# Side-chain changes in a minibinder against bacterial glucose-6-phosphate isomerase

The starting design is an 88-residue minibinder modelled against a bacterial glucose-6-phosphate isomerase, with its fourth strand paired alongside a strand of the target. All structures and binding effects described here come from computation, and none is an experimental finding.

Target sequence: MGVPASEKEIAYGTSIVYPGKVGDEYFMTKEHFHTVLDTAEVYYCLNGHGYMLMENLEGDWEAQELTSDLALYVPRRYAHRSIRIPASEPLVTFFAFPGHAGHDYGTIETKGFRKLIVERNGKPEIIDNPKWKN

Starting binder: MSDRDRVRDDRYELAIVLAGRDHPAVLSARIHPRAARVLLKLYFAEGGRAIQEQELHSPDAPALVADLFDRLRTDPEFAAAVARDRVQ

This is the structural model for those sequences.
């Protein structure tokens, strides 16, 4: 069996976000909550440069920098996605979270995040999501 | 006879373009039946370019793959987008 679905176990993986943009938005991961909201996650940035964009159900949000050789904490109850910004390398991260946490893409997909990160004048800029809903 | 042919449902792989909120995204995955562990490579592509690749070791990975198959069967816009996109 693989990783058991238990809070005593650790699920894990790696992610590579490649260089590129769609319109003014950089390439990024698909945003999600954990199915078990009361679970956190740790990321470690192996290469590249980026942001972890995070939002909870109450509308609190943060954008924290992903920088090579630094760890990043994703608090429980936060949906998250990593976004690559310009660097010499792709954004490469390792992540780990409780074995029972799971992935819930549906909840955040309905509304999306309140913020976007776009390129303006050659630099990343955090802006309000013009399509963020009612 | 190869084990891949016998477990085709567990080895389904596709790539589709999605970036941001206005573009479709697809997860593509391959399940290794012997390991009970899923090597999940998630591709999000734009115009046949990979956006993201992921290896995931989580007990919910088989369910994520099953959701992709279900979406292909039940969402004609998603299925059409997959059919239009070409991975280079």
């Amino acid at each position: 069996m693989g990783v058991p679905a238990s809070e005593k176990e650790i699920a894990y993986g790696t992610s590579i976000v490649y260089p590129g943009k769609v319109g003014d938005e950089y390439f990024m991961t698909k945003e999600h909550f954990h199915t078990v909201l009361d679970t956190a996650e740790v990321y470690y940035c192996l290469n590249g440069h980026g942001y972890m964009l995070m939002e909870n159900l109450e509308g609190d949000w943060e954008a924290q920098e992903l920088t090579s050789d630094l760890a990043l904490y994703v608090p429980r109850r936060y949906a998250h996605r990593s976004i690559r910004i310009p660097a010499s390398e792709p954004l490469v991260t390792f992540f780990a979270f409780p074995g029972h946490a799971g992935h819930d893409y549906g909840t955040i997909e309905t509304k999306g995040f309140r913020k976007l990160i776009v390129e303006r004048n050659g630099k990343p800029e955090i802006i309000d999501n013009p399509k963020w809903k009612n | 006879m190869s084990d891949r042919d016998r477990v085709r449902d567990d080895r389904y792989e596709l790539a589709i373009v999605l970036a941001g909120r206005d573009h479709p995204a697809v997860l593509s995955a391959r399940i290794h039946p012997r390991a009970a562990r899923v090597l999940l490579k998630l591709y999000f592509a734009e115009g046949g370019r990979a956006i993201q690749e992921q290896e995931l070791h989580s007990p919910d990975a088989p369910a994520l793959v099953a959701d992709l198959f279900d979406r292909l069967r039940t969402d004609p816009e998603f299925a059409a987008a997959v059919a239009r996109d070409r991975v280079q």

Binder Ile51, Glu53, Glu55 and His57 form backbone hydrogen bonds with target Tyr18, Ile16, Thr14 and Tyr12, respectively. Binder Leu56 lies against target Phe95, Phe97 and His103, and Asp60, in the binder's first helix, hydrogen-bonds to that histidine.

Each variant is built on and compared with the template, the best design so far. Its changes, all in the binder, are discarded unless it becomes the template.

## 1. Ala50, Leu64 and Ala80

Changing Ala50 to Gly, Leu64 to Glu and Ala80 to Glu is predicted to impair binding. The model cannot place this variant reliably. In the template, loop residue Ala50 touches target Tyr18, helical Leu64 touches target His103 and Tyr105, and Ala80 has no steady partner. Losing nonpolar surface against these rings may be the cost.

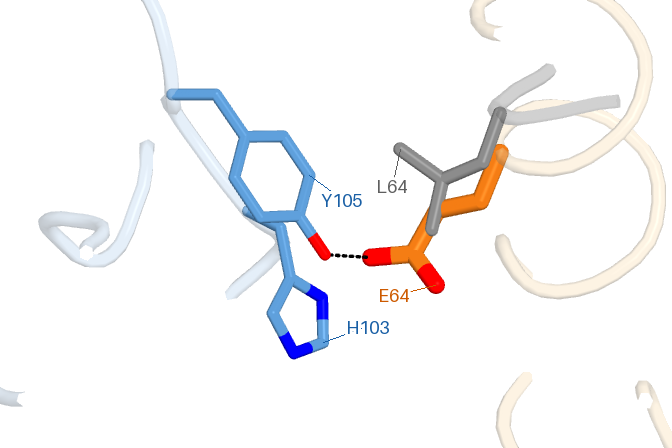
Leu64 to Glu beside target His103 and Tyr105, with the old side chain gray, the new one orange and target residues blue. Each close-up shows one of several predicted models, with close polar atoms joined by dashes; some don't hold up in repeat predictions, and the text doesn't count them.

## 2. Leu18, Ala35 and Arg86

With Leu18 to Phe, Ala35 to Thr and Arg86 to Tyr, all in loops, the binder is much more likely to bind, by the model. Neither Phe18 nor Thr35 holds a steady target contact, but Tyr86 meets target Lys30, where arginine had no partner. A neutral ring plausibly suits lysine better than another positive charge does.

The pose also shifts: binder Val82 reaches target Lys30, binder Asp85 forms a salt bridge with target Arg81, and binder Gln52 loses its hydrogen bond to target Ser15. No single change can be credited, and all three enter the template.

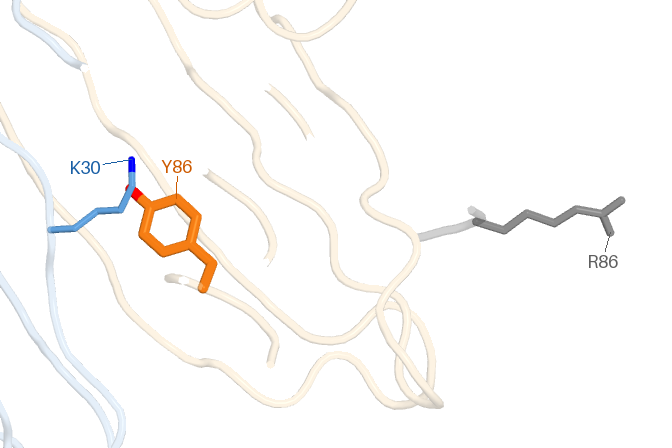
Arg86 to Tyr beside target Lys30, with the old binder superposed on the new pose.

## 3. Glu55, Asp60 and Phe78

The combination of Glu55 to Arg, Asp60 to Tyr and Phe78 to Asn is predicted to be severely damaging. Arg55 keeps the backbone bond to target Thr14. Tyr60 exchanges a faint contact with target His103 for contacts with target Ala5, His100 and Gly102, while Asn78, in the second helix, mostly withdraws from target Glu109. Charge reversal on the strand or loss of the helix's aromatic ring could outweigh the added contacts.

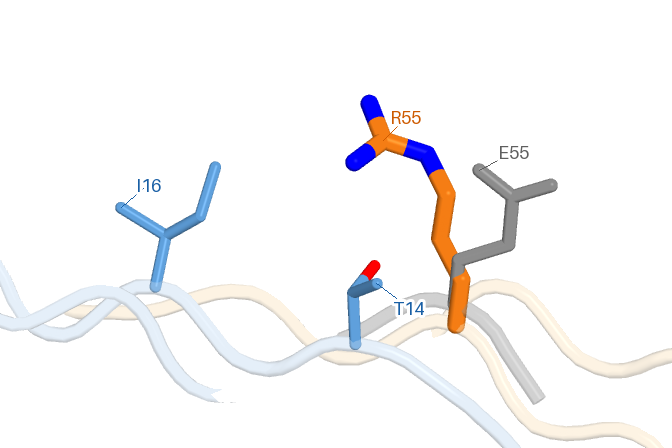
Glu55 to Arg with target Thr14 and Ile16.

## 4. Gln52 and Gln54

Changing Gln52 to Arg and Gln54 to Tyr is predicted to impair binding greatly. Both lie on the pairing strand. Arg52 hydrogen-bonds to target Ser15 instead of the backbone of target Met28, and Tyr54 retains the contact with target Phe95. The pose shifts and binder Tyr86 leaves target Lys30, suggesting that these larger side chains fit together only by displacing the binder.

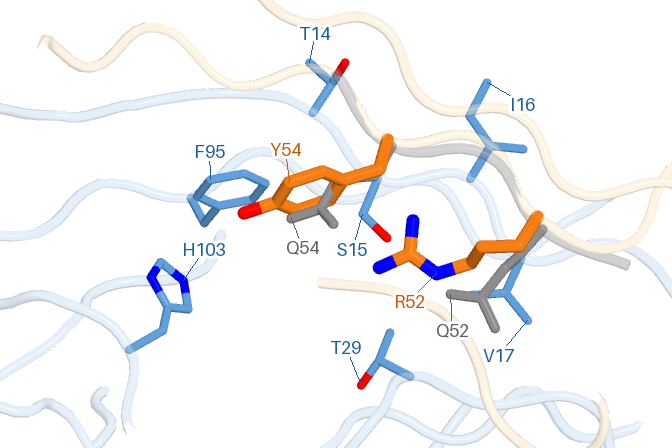
Gln52 to Arg and Gln54 to Tyr among target Ser15, Val17, Thr29 and Phe95.

## 5. Val17, Leu56 and Ala66

Val17 to Gly, Leu56 to Phe and Ala66 to Asp are together predicted to be tolerated, with essentially no change in binding. Positions 17 and 66 have no steady target partners. On the pairing strand, Phe56 keeps target Phe95 and adds His103, so this aromatic patch seems to have room for a ring. Binder Phe18 gains contacts, perhaps offset by loss of the salt bridge to target Arg81.

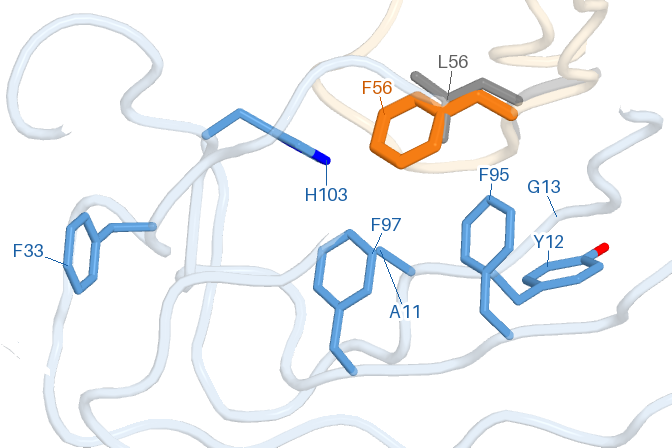
Leu56 to Phe near target Phe95, Phe97 and His103.

## 6. Phe44, Glu53 and Val87

A variant carrying Phe44 to Leu, Glu53 to Lys and Val87 to Pro is far less likely to bind, by the model. No dependable complex emerges. In the template, Phe44 on the third strand touches target Phe27, Glu53 hydrogen-bonds to target Tyr18, and Val87 grazes target Val22. Lysine cannot accept a hydrogen bond as a carboxylate does, though the lost ring or the proline may also matter.

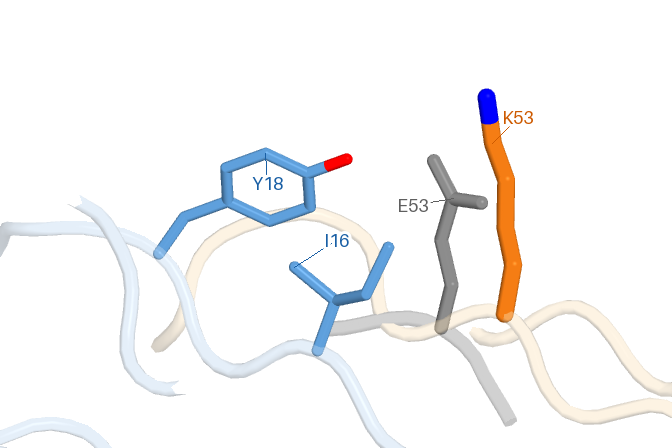
Glu53 to Lys near target Ile16 and Tyr18, with the variant superposed on the earlier pose.

## 7. Glu53 and Leu68

Changing Glu53 to Ile and Leu68 to Phe is predicted to be damaging. Ile53 preserves the backbone pairing with target Ile16 and still rests against target Tyr18, but cannot hydrogen-bond to its hydroxyl. Helical position 68 has no steady target contact before or after, making the missing bond the likelier cause.

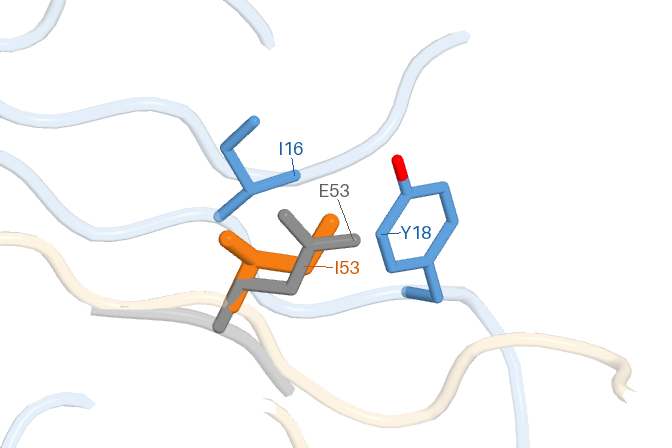
Glu53 to Ile with target Ile16 and Tyr18.

## 8. Gln52, His57 and Asp67

With Gln52 to Phe, His57 to Ile and Asp67 to Met, the binder is about as likely to bind as the template, by the model. Phe52 gives up the hydrogen bond to target Met28 but spreads across target Val17, Thr29 and Lys30, which may compensate. Ile57 maintains both backbone pairing and side-chain contact with target Tyr12. Position 67 stays clear of the interface.

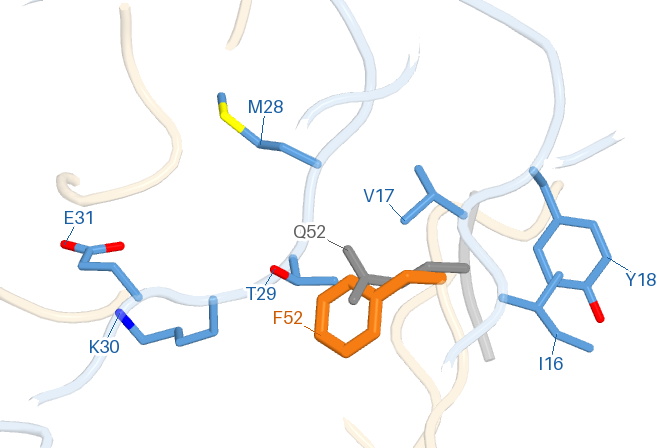
Gln52 to Phe among target Val17, Met28, Thr29 and Lys30.

## 9. Arg49, Ile51 and Glu55

Together, Arg49 to Glu, Ile51 to Ser and Glu55 to Trp are predicted to impair binding severely. The model finds no convincing placement. In the template, loop residue Arg49 hydrogen-bonds to the backbone of target Pro19, and Ile51 covers target Phe27. Glutamate lacks arginine's donor groups and serine offers little nonpolar surface, so this end of the strand may lose its support. The tryptophan's share is unclear.

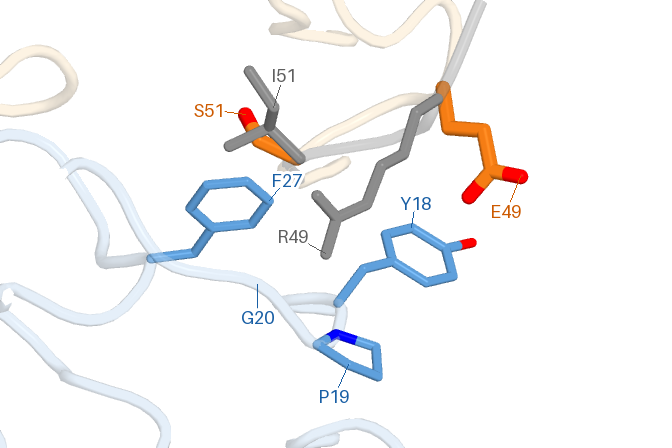
Ile51 to Ser and Arg49 to Glu near target Tyr18, Pro19 and Phe27.

## 10. Ala50, Ser58 and Arg71

Changing Ala50 to Val, Ser58 to Ile and Arg71 to Lys makes the binder less likely to bind, by the model. Val50 still touches target Tyr18. Ile58, at the strand's end, reaches target Phe97, whereas serine only brushed target Ala11. Lys71 loses a marginal contact, and binder Gln54 moves from target Phe95 to Ser15. These exchanges do not clearly explain the decline.

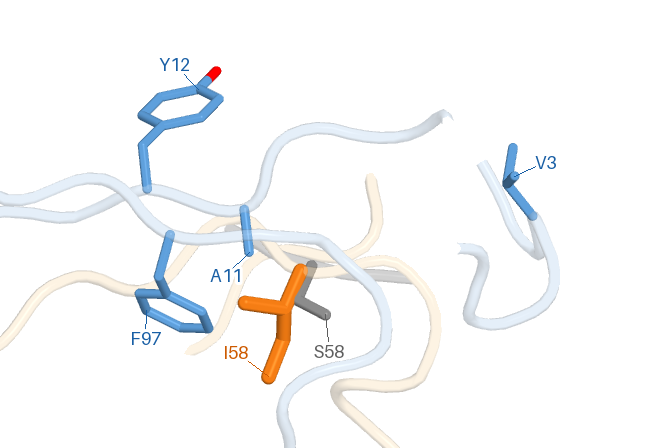
Ser58 to Ile near target Ala11 and Phe97.

## 11. Glu55 and Asp60

Pairing Glu55 to Arg with Asp60 to Glu is predicted to impair binding. Arg55 again preserves the backbone bond to target Thr14, while the longer Glu60 touches target Ala5 instead of His103. Binder Glu53 also slips from target Tyr18 toward Ile16. Side-chain charge or reach may therefore matter even when the backbone stays paired.

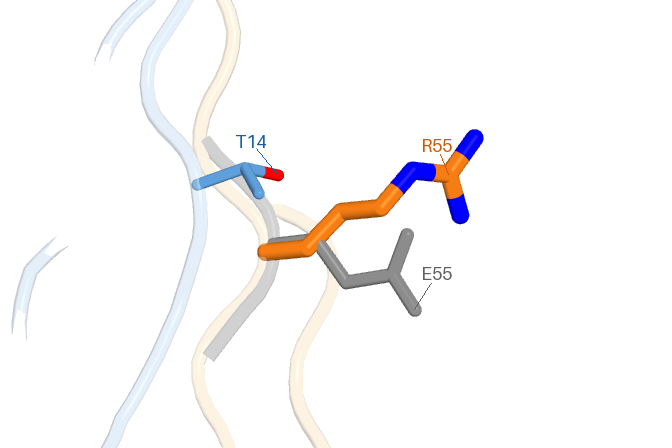
Glu55 to Arg beside target Thr14.

## 12. Gln54, Leu56 and Leu64

Gln54 to Val, Leu56 to Val and Leu64 to Arg leave predicted binding about level. Val54 touches target Ser15 in place of Phe95, which Val56 still covers. Valine favors strands, possibly offsetting its smaller size. Position 64 only skims the target, at Tyr105 before and His103 after, which may explain its tolerance of arginine.

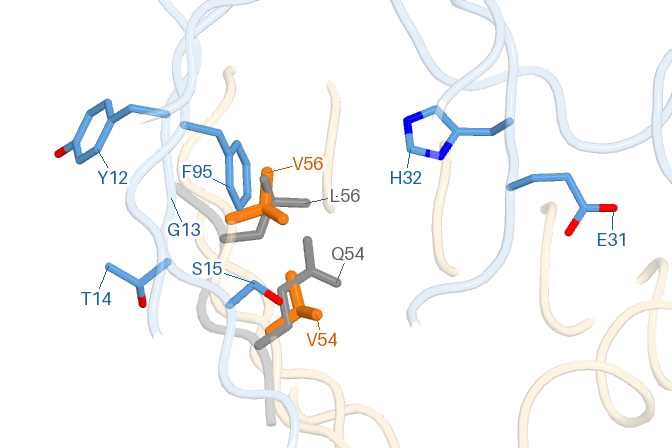
Leu56 to Val and Gln54 to Val near target Ser15 and Phe95.

## 13. Glu53 and Val87

Changing Glu53 to Leu and Val87 to Phe is predicted to be highly damaging. Leu53 stays paired with target Ile16 but loses all contact with target Tyr18, as does binder Ala50. Phe87, in the terminal loop, makes only glancing contacts. Binder Asp60 gains hydrogen bonds to target His103, apparently too little to replace the hold on the tyrosine.

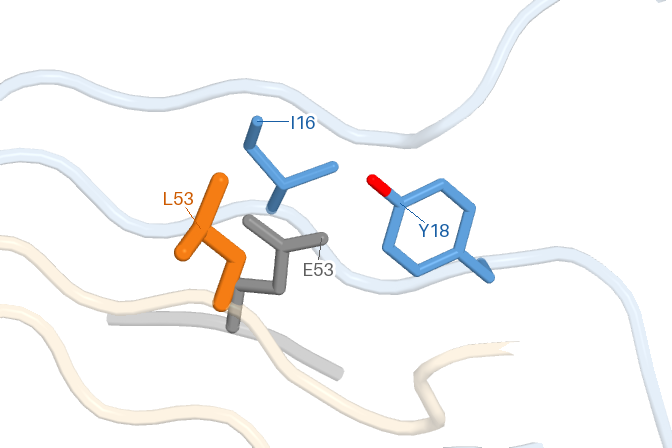
Glu53 to Leu with target Ile16 and Tyr18.

## 14. Phe18 and Gln88

Changing Phe18 to Arg and Gln88 to Phe is predicted to be strongly advantageous. Neither residue at position 18 has a steady target contact, and terminal Phe88 merely grazes target Lys30, where glutamine grazed target Val22 and Lys131.

The benefit seems indirect. In a shifted pose, binder His57 gains a hydrogen bond to target Tyr12, and binder Asp60 settles against target Gly102 while hydrogen-bonding to His103. Some contacts lapse, including that of binder Phe44 with target Phe27. Both changes are carried into the template.

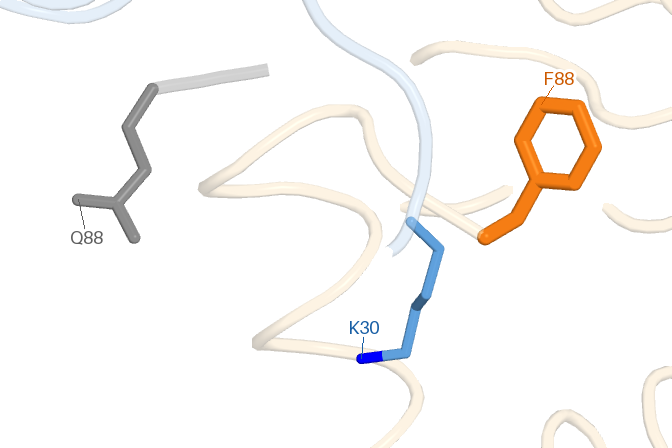
Gln88 to Phe near target Lys30, with the old binder superposed on the new pose.

## 15. Pro59 and Val87

With Pro59 to Val and Val87 to Trp, the binder is less likely to bind, by the model. Pro59, just beyond the pairing strand, nestles against target Val3, Pro4 and Ala5, but valine keeps only Ala5. Trp87 loses the contact with target Lys30, and binder His57 loses its added bond to target Tyr12. Proline's rigidity may help position the strand's end.

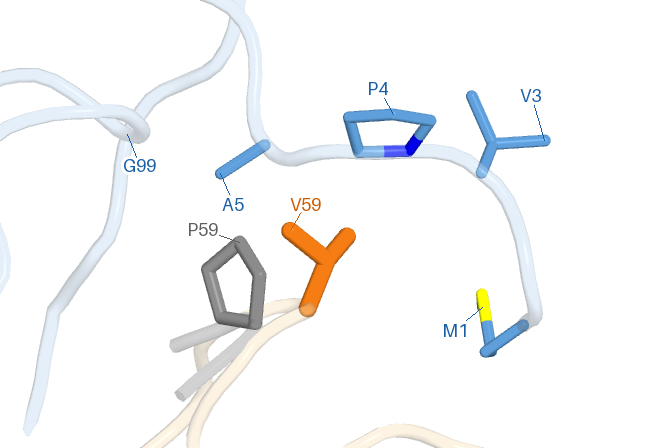
Pro59 to Val beside target Val3, Pro4 and Ala5.

## 16. Ala50, Asp60 and Phe88

A large drop in binding is predicted for Ala50 to Met, Asp60 to Ser and Phe88 to Gln. Met50 retains target Tyr18, and position 88 remains peripheral. Ser60, however, loses the contact with target Gly102 and the hydrogen bonds to His103, perhaps because it is short and uncharged. The pose shifts, though reverting position 88 may contribute to that.

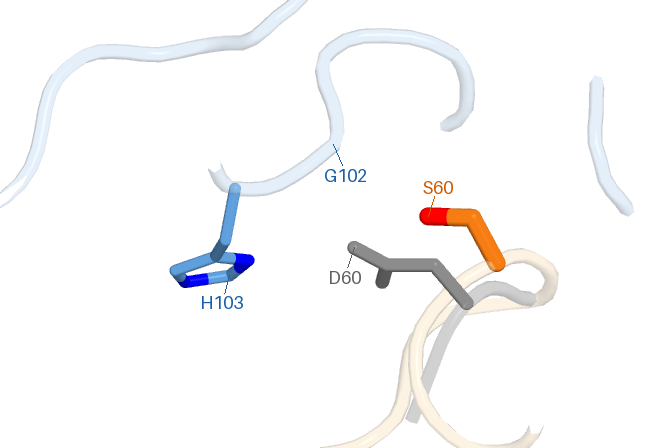
Asp60 to Ser near target Gly102 and His103.

## 17. Ile51, Glu55 and Arg71

Ile51 to Leu, Glu55 to Phe and Arg71 to Lys yield a variant that is much less likely to bind, by the model. Its placement is too uncertain to assign contacts. In the template, Ile51 and Glu55 pair with the target strand, and helical Arg71 forms a salt bridge with target Glu109. Leucine favors strands less than isoleucine does, and lysine has less reach than arginine, so even the conservative changes may be costly.

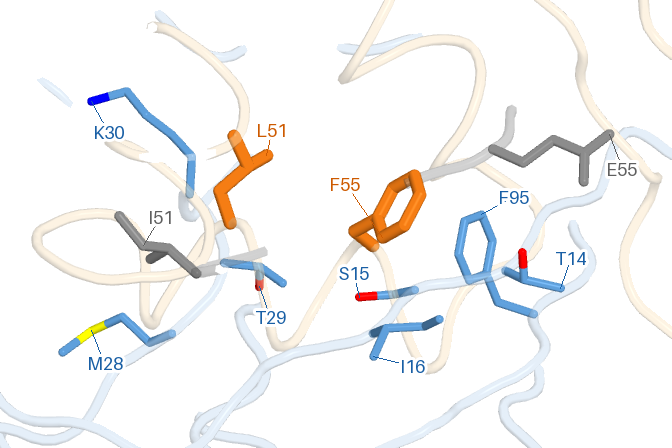
Glu55 to Phe and Ile51 to Leu near target Thr14 and Ile16, with the variant superposed on the earlier pose.

## 18. Gln52 and His57

Changing Gln52 to Leu and His57 to Trp is predicted to impair binding sharply. Leu52 touches target Val17 but loses Thr29 and the hydrogen bond to Met28. Trp57 stays paired with target Tyr12 and reaches Gly13, yet lacks histidine's additional hydrogen bond. Binder Tyr86 also leaves target Val22 and Phe27. The new nonpolar contacts appear insufficient to cover these losses.

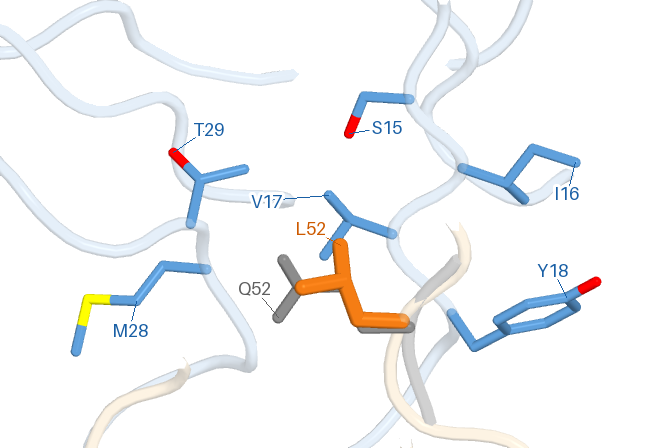
Gln52 to Leu among target Val17, Met28 and Thr29.

## The final design and what the target favors

Variant 14 is the best design overall. It has a confidently modelled interface and is far more likely to bind than the starting design, by the model. Its net changes are Leu18 to Arg, Ala35 to Thr, Arg86 to Tyr and Gln88 to Phe.

Final binder: MSDRDRVRDDRYELAIVRAGRDHPAVLSARIHPRTARVLLKLYFAEGGRAIQEQELHSPDAPALVADLFDRLRTDPEFAAAVARDYVF

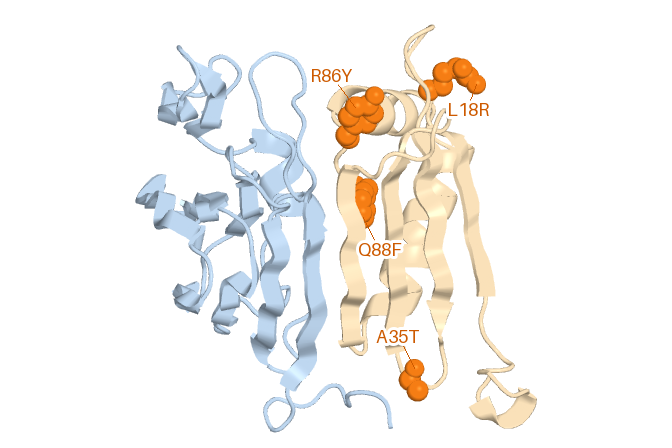
The final complex, with the target pale blue, the binder pale orange and side chains that differ from the start as orange spheres.

Because every variant combines changes, preferences at single positions remain inferences. The predictions favor keeping the paired strand, with branched, nonpolar Ile51 against target Phe27, Glu53 hydrogen-bonded to target Tyr18, and Glu55 opposite target Thr14. Position 56 suits a hydrophobic side chain against target Phe95. Gln52 and His57 supply further hydrogen bonds, although phenylalanine and isoleucine, respectively, are tolerated there in an earlier template.

Around the strand, the predictions favor small Ala50 at target Tyr18, rigid Pro59 at the target's N-terminal loop, Asp60 at target His103 and Arg71 at target Glu109. Aromatic Tyr86 finally rests against target Val22 and Phe27, with Val87 beside target Lys30. The predictions argue against positive or nonpolar replacements for the strand's glutamates, against altering Asp60, and against trading hydrogen bonds for bulk alone.